The surface that the nanobody covered on its target, a MoaD/ThiS family protein from Pseudomonadota, combined hydrophobic strand residues with polar loops and part of a helix.

Target sequence: MSGTIELRAFMGLTDVFKERQWTNPTFFPLDQEVTGAELMAQLDIPMARVEVIFINRLAIAADDAVIQPGDRVALVPPGVPGPHRYLLGFKNRKD

Starting nanobody, numbered sequentially along the chain: QVQLQESGGGLEQAGDSLRLSCAASGLTSGLEGMGWFRQAPGKEREFVAYIRWDGGKTYYTNSVKGRFTISRDNAKNTVYLQMNSLKPEDTAVYYCARLDDSSDSPWIPLNVYWGQGTQVTVSS

Modelled complex:
């Protein structure tokens, strides 16, 4: 759908969606390109609660993210271990 | 095995232009998109630009908007980064990245592949 994003919350962020009575994923209005910070402000979610944003499978640090209408967007909180850190090149070890 | 080969890096003066190329070979799965990340000394790797293969939608980090242009050549499985109005802050190793799609998850890629990097140095 143009004019929206498909928005999904991971881990503890799912509680925000529950409190708002949103499905997960949900469709959120967005009619122009925004940064990760601008999206979080529109969502009224502090940037500190999100470390990584997936955009159409691309994992980007929330500070660097760019989101456009029609994107599939997933919000990932800080401290979640797993492959997204590897996919971003945030290796804790060489190899 | 998928391999990514970056080329086009070099030493430039501030205000100059440079074009990076990244050719992919050994393709075994569907392609979600390709892009560029960069890493300056002492800093974490950061997103620069990305192009989705289906439809060609482009994404840029704010610091490069209006200066850098990402484009693709579908027939050659190649992505390009045209870097205009270069600044010393653009000095970094530039890494090409390729995301494969996944039929099992629209949220997480099947695989991410990285090139070995190409150095871009911009003098004031």
């Amino acid at each position: 759908m143009s004019g929206t994003i498909e928005l999904r919350a991971f881990m503890g962020l799912t509680d925000v969606f529950k409190e708002r009575q949103w499905t997960n994923p949900t469709f959120f209005p967005l009619d122009q390109e925004v940064t990760g910070a601008e999206l979080m402000a529109q969502l009224d979610i502090p940037m500190a609660r999100v470390e990584v944003i997936f955009i159409n499978r691309l994992a980007i640090a929330a500070d660097d993210a760019v989101i456009q209408p029609g994107d599939r967007v997933a919000l990932v909180p800080p401290g979640v271990p797993g492959p997204h850190r590897y996919l971003l090149g945030f290796k804790n070890r060489k190899d | 095995q998928v391999q990514l080969q970056e080329s086009g890096g070099g030493l430039e003066q501030a205000g100059d232009s440079l074009r990076l190329s990244c050719a992919a070979s050994g393709l075994t799965s569907g392609l979600e998109g390709m892009g560029w990340f960069r890493q300056a000394p002492g800093k974490e790797r950061e997103f620069v630009a990305y192009i989705r293969w289906d439809g060609g939608k482009t994404y840029y980090t704010n610091s490069v908007k209006g200066r850098f242009t990402i484009s693709r050549d579908n027939a050659k499985n190649t992505v390009y980064l045209q870097m205009n109005s270069l600044k010393p802050e653009d000095t970094a190793v530039y890494y090409c990245a390729r995301l494969d799609d996944s039929s099992d998850s629209p949220w997480i890629p099947l695989n991410v592949y990285w090139g070995q990097g190409t150095q871009v140095t911009v003098s004031s």

At the outset, the binder's CDR2 lay against the target's N56, L58, Q68 and D71. CDR3 met the target's F54, R57, L58 and L87, and its W107 rested on a patch that included R8, R72 and V73. All structures and changes in binding described here came from computation, and none was checked by experiment. Each variant was compared with the best design so far, called the parent.

## Variant 1: positions 52, 102 and 105

Together, R to T at position 52, S to Y at 102 and S to P at 105 were predicted to diminish binding sharply. The binder's R52 had lain against the target's N56, and both serines had made backbone hydrogen bonds to the target's R57. The variant could not be placed reliably, and no single substitution could be blamed.

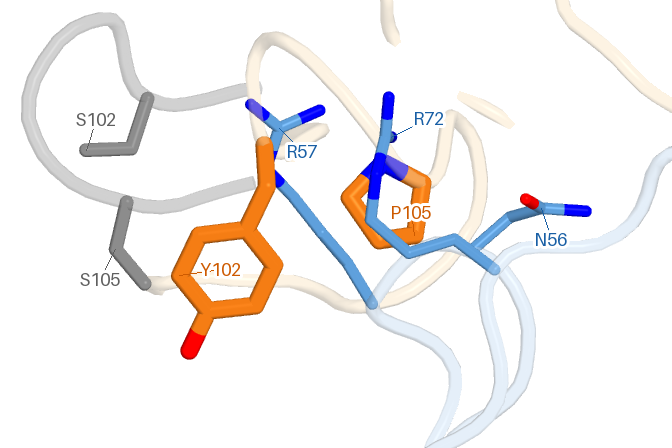
S to Y at 102 and S to P at 105, overlaid on the parent's pose near target N56, R57 and R72, with old side chains gray, new ones orange and target residues blue. Here and below, any dashes link polar atoms that lie close in one sampled model; the description keeps to bonds found in a majority of the models.

## Variant 2: position 110

L to G at position 110 was predicted to boost binding, and this variant became the parent. Neither residue touched the target steadily. However, the binder's I108 gained a backbone hydrogen bond to the target's R57, while Y59 lost contact with target V66, and P109 with target L87. Glycine may have let CDR3 settle differently around the arginine.

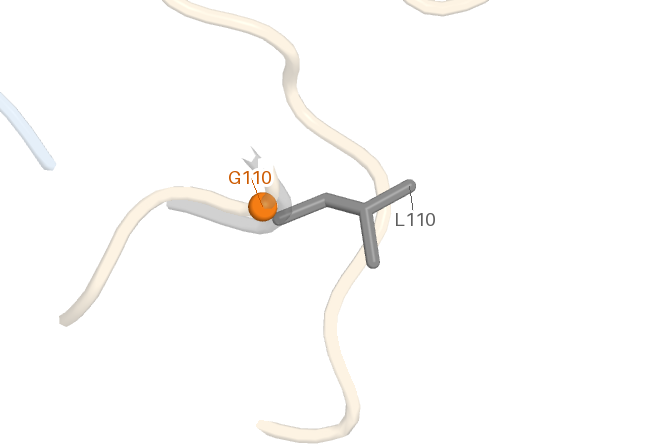
L to G at 110, with no target residue close enough to draw.

## Variant 3: position 108

I to V at position 108 left predicted binding essentially unchanged, and the parent was kept. Both residues packed against the target's F54 and made a backbone hydrogen bond to its R57, so isoleucine's extra carbon seemed dispensable.

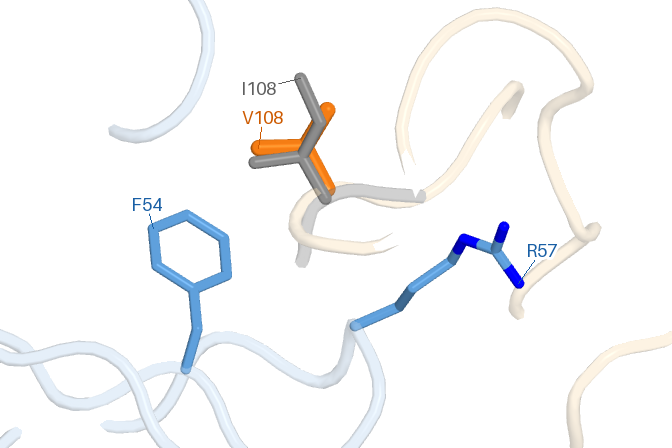
I to V at 108, beside target F54 and R57.

## Variant 4: position 59

With Y to L at position 59, the nanobody was predicted to bind far more weakly. This CDR2 tyrosine had packed against the target's I55, Q68 and D71 and formed hydrogen bonds with its N56 and D71. Leucine has neither ring nor hydroxyl, which may explain why no dependable pose emerged.

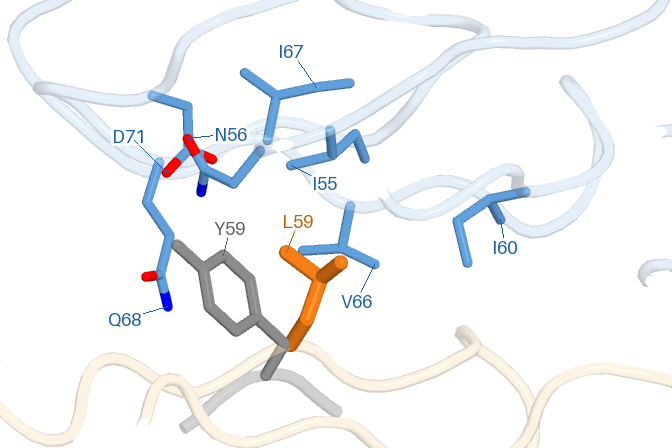
Y to L at 59, among target I55, N56, V66, Q68 and D71.

## Variant 5: position 105

A large drop in binding was predicted for S to Y at position 105. Serine had bonded to the target's R57 through its backbone, and the variant's placement was uncertain. Tyrosine has the same backbone atoms, so an effect on loop shape was one possible cause.

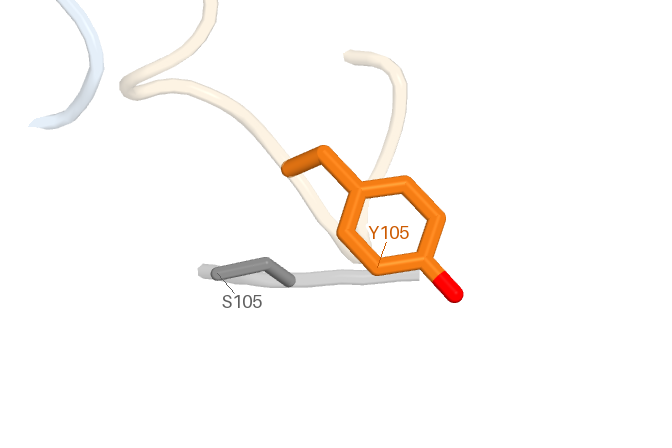
S to Y at 105, overlaid on the parent's pose, with no target residue close enough to draw.

## Variant 6: position 109

P to D at position 109 was predicted to diminish binding greatly, leaving no trustworthy pose. Proline had packed against the target's F54 and R57. Although aspartate can pair with arginine, the loss of a rigid, nonpolar ring beside F54 probably mattered more.

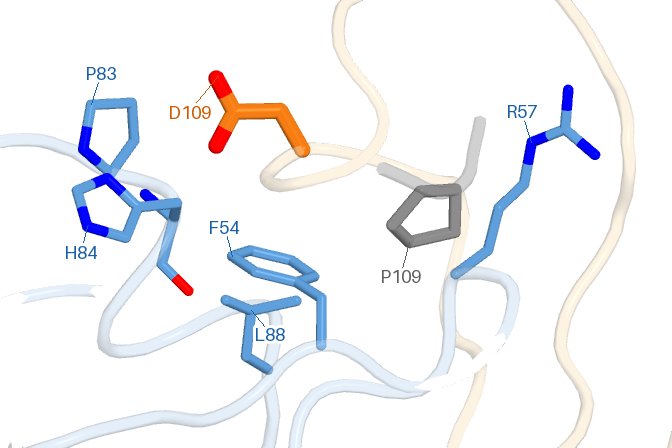
P to D at 109, overlaid on the parent's pose near target F54, R57 and H84.

## Variant 7: positions 102, 106 and 111

The variant combining S to D at position 102, P to L at 106 and N to Q at 111 was predicted to bind more tightly and became the parent. Positions 102 and 111 had lacked steady contacts in the previous parent. Now D102 formed a salt bridge with the target's R57 and Q111 grazed its L87, while L106 lay against its R72 as proline had.

Target R57 also gained a salt bridge from the binder's D101 and a backbone-to-backbone hydrogen bond with G110, but lost its contact with P109. The binder's Y59 regained target V66, and I108 left target F54. Better charge pairing around R57 was a plausible explanation, though this variant isolated none of its substitutions.

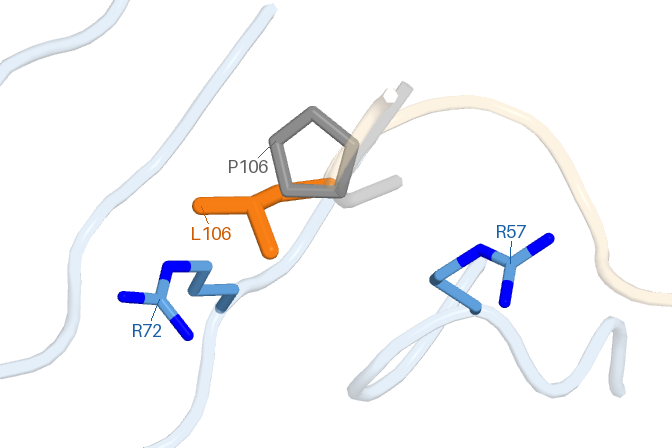
P to L at 106, with target R57 and R72.

## Variant 8: position 99

L to A at position 99 was predicted to weaken binding severely. Leucine had reached the target's R57 and L58, whereas the alanine variant had no reliable pose. A methyl group was probably too short to preserve that packing.

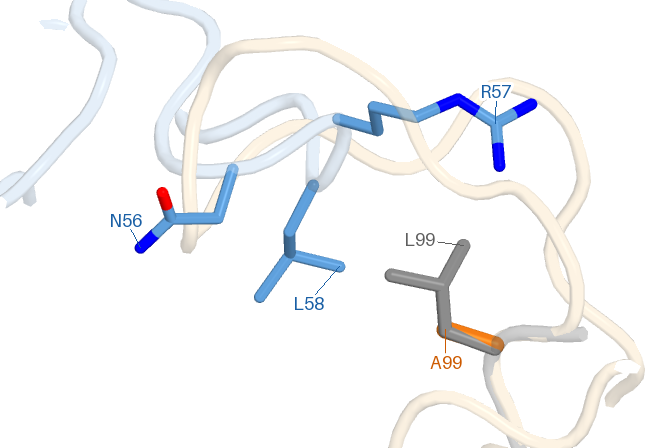
L to A at 99, overlaid on the parent's pose near target N56, R57 and L58.

## Variant 9: positions 50, 109 and 110

Much weaker binding was predicted when Y to L at position 50 accompanied P to L at 109 and G to D at 110. The binder's Y50 had covered target L58, P109 had touched target F54 and A59, and G110 had bonded to the backbone of target R57. Lost packing or a distorted loop could each have accounted for the uncertain pose.

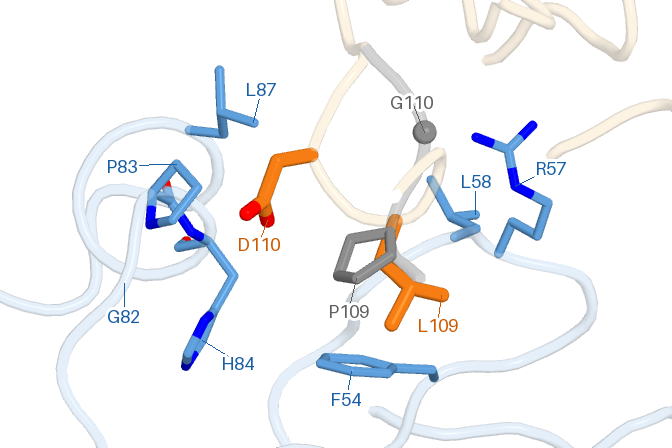
P to L at 109 and G to D at 110, overlaid on the parent's pose near target F54, R57, L58 and L87.

## Variant 10: positions 52, 57 and 112

R to Y at position 52, K to Y at 57 and V to S at 112 were jointly predicted to diminish binding steeply, with no convincing pose. The binder's K57 had packed against the target's Q68, bonded to its P69 backbone and formed a salt bridge with its D71. Tyrosine could not supply that charge. Yet R52 had also touched target N56, and V112 had brushed target L58 and L87, so the cause remained unresolved.

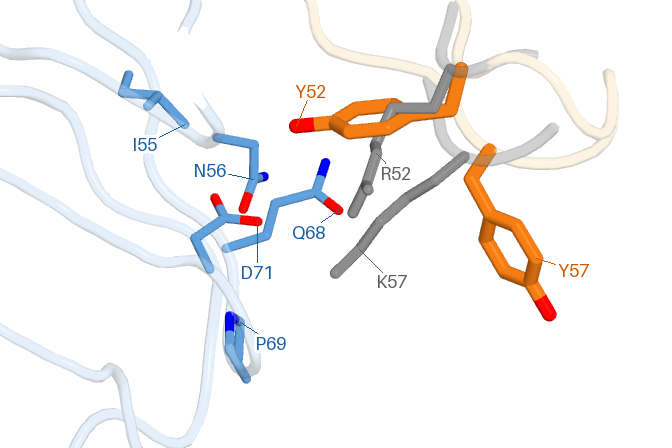
R to Y at 52 and K to Y at 57, overlaid on the parent's pose near target N56, Q68, P69 and D71.

## Variant 11: position 59

The variant with Y to F at position 59 was predicted to bind much more weakly and could not be positioned with confidence. Tyrosine had packed against the target's V66, Q68 and D71 and hydrogen-bonded to D71. Phenylalanine lacks only the hydroxyl, so this result, like that for leucine, suggested that the polar tip was essential.

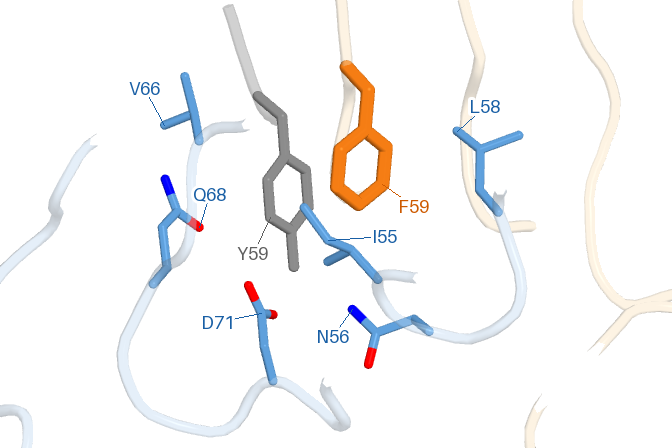
Y to F at 59, near target N56, V66, Q68 and D71.

## Variant 12: positions 103, 106 and 109

Predicted binding fell markedly with S to D at position 103, L to D at 106 and P to V at 109. The original residues had, respectively, skimmed the target's R57, packed against its R72 and contacted its F54 and A59. No secure pose remained. Adding acids near arginines was evidently not enough, although losing the proline may have masked any benefit.

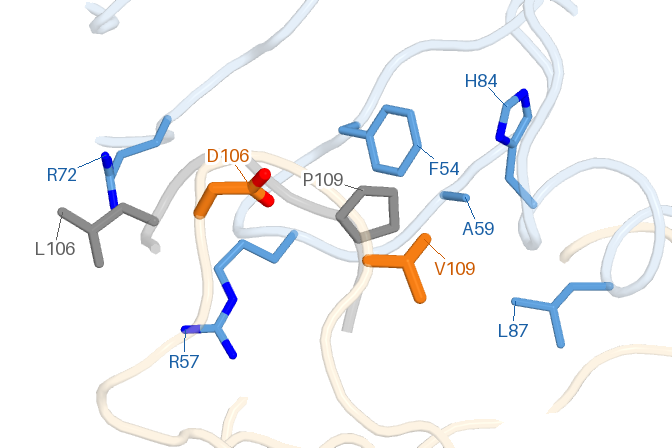
L to D at 106 and P to V at 109, with target F54, R57, A59 and R72.

## Variant 13: position 111

Q to W at position 111 was predicted to diminish binding drastically. Glutamine had made only glancing contact with the target's L87, which did little to explain the result. With no reliable pose to inspect, crowding by the bulky indole was only a conjecture.

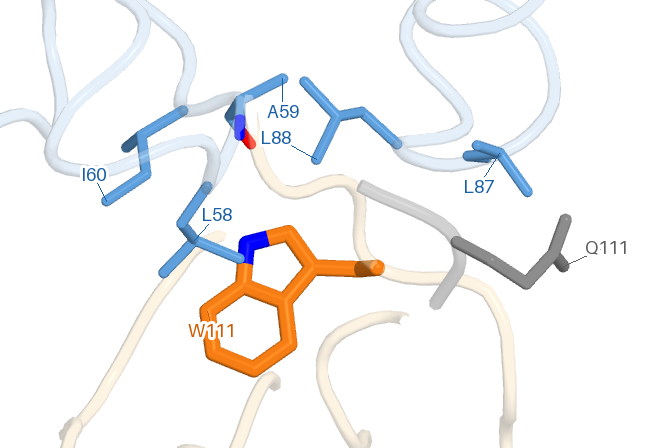
Q to W at 111, overlaid on the parent's pose near target L58, I60, L87 and L88.

## Variant 14: position 105

For S to G at position 105, binding was predicted to be far weaker, and the pose was doubtful. Serine's hydrogen bond to the target's R57 had needed only its backbone. Since both tyrosine and glycine fared badly, serine may have supported a loop shape that tolerated neither bulk nor added flexibility.

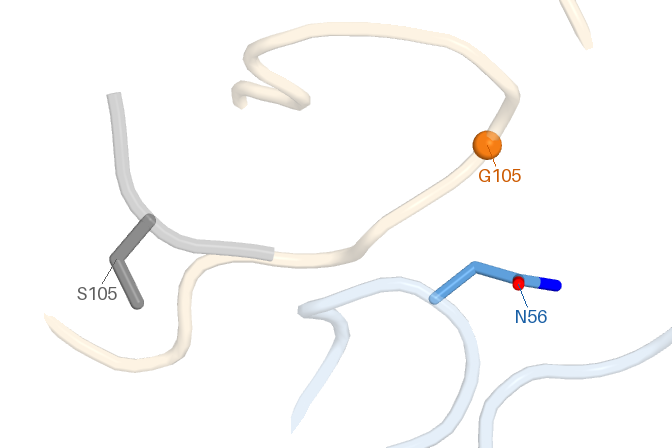
S to G at 105, overlaid on the parent's pose near target N56.

## Variant 15: positions 59, 110 and 112

Combining Y to F at position 59, G to V at 110 and V to I at 112 was predicted to diminish binding heavily, without a credible pose. The hydroxyl that had bonded to the target's D71 was gone, a loss that had sufficed in variant 11. Little could therefore be learned about replacing G110, which had bonded to target R57, or V112, at the edge of target L58 and L87.

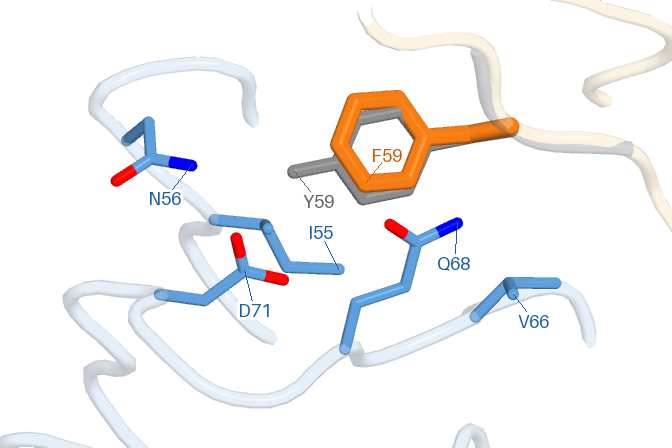
Y to F at 59, overlaid on the parent's pose near target N56, V66, Q68 and D71.

## Variant 16: position 106

L to P at position 106 was predicted to boost binding, and the substitution was retained. The restored proline packed against the target's R72 as leucine had, and the binder's D101 gained packing against target R57. Proline may have steadied the loop. This reversal suggested that the gain in variant 7 had come from D102, Q111 or both.

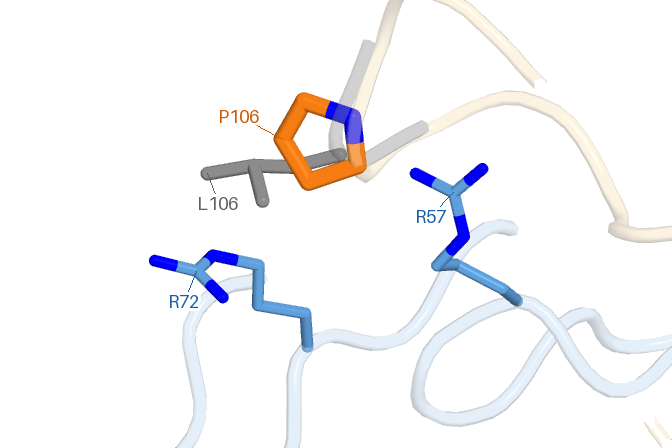
L to P at 106, with target R57 and R72.

## What the predictions favored

Variant 16 was the best design and was predicted to bind far more tightly than the starting nanobody, although its modelled interface was only moderately certain. It carried S to D at 102, L to G at 110 and N to Q at 111.

Final sequence: QVQLQESGGGLEQAGDSLRLSCAASGLTSGLEGMGWFRQAPGKEREFVAYIRWDGGKTYYTNSVKGRFTISRDNAKNTVYLQMNSLKPEDTAVYYCARLDDDSDSPWIPGQVYWGQGTQVTVSS

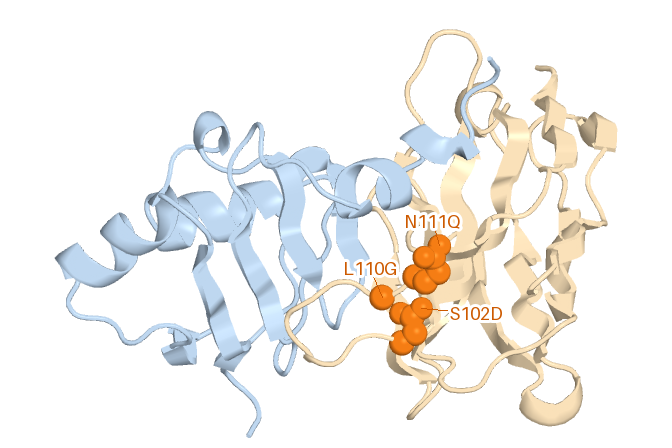
The final complex, with the target pale blue, the binder pale orange and side chains that differ from the start as orange spheres.

The predictions favored a CDR3 shaped around the target's R57, offering a salt bridge from D101 and hydrogen bonds from S103, S105 and G110. D102 and Q111 had no steady contact in the final model, so any benefit may have been indirect. The loop fared best with serine at 105, prolines at 106 and 109, glycine at 110 and a long nonpolar leucine at 99 against target R57 and L58. Position 108 accepted isoleucine or valine.

In CDR2, the predictions favored tyrosine at 59, with its hydroxyl on the target's D71. The binder's positively charged K57 also paired with D71, and Y50 covered target L58, but neither was changed alone. The extensive packing of the binder's W107 went untested. The clearest things to avoid were removing the hydroxyl at 59, shortening 99, putting tyrosine or glycine at 105, and placing aspartate at 109 or tryptophan at 111.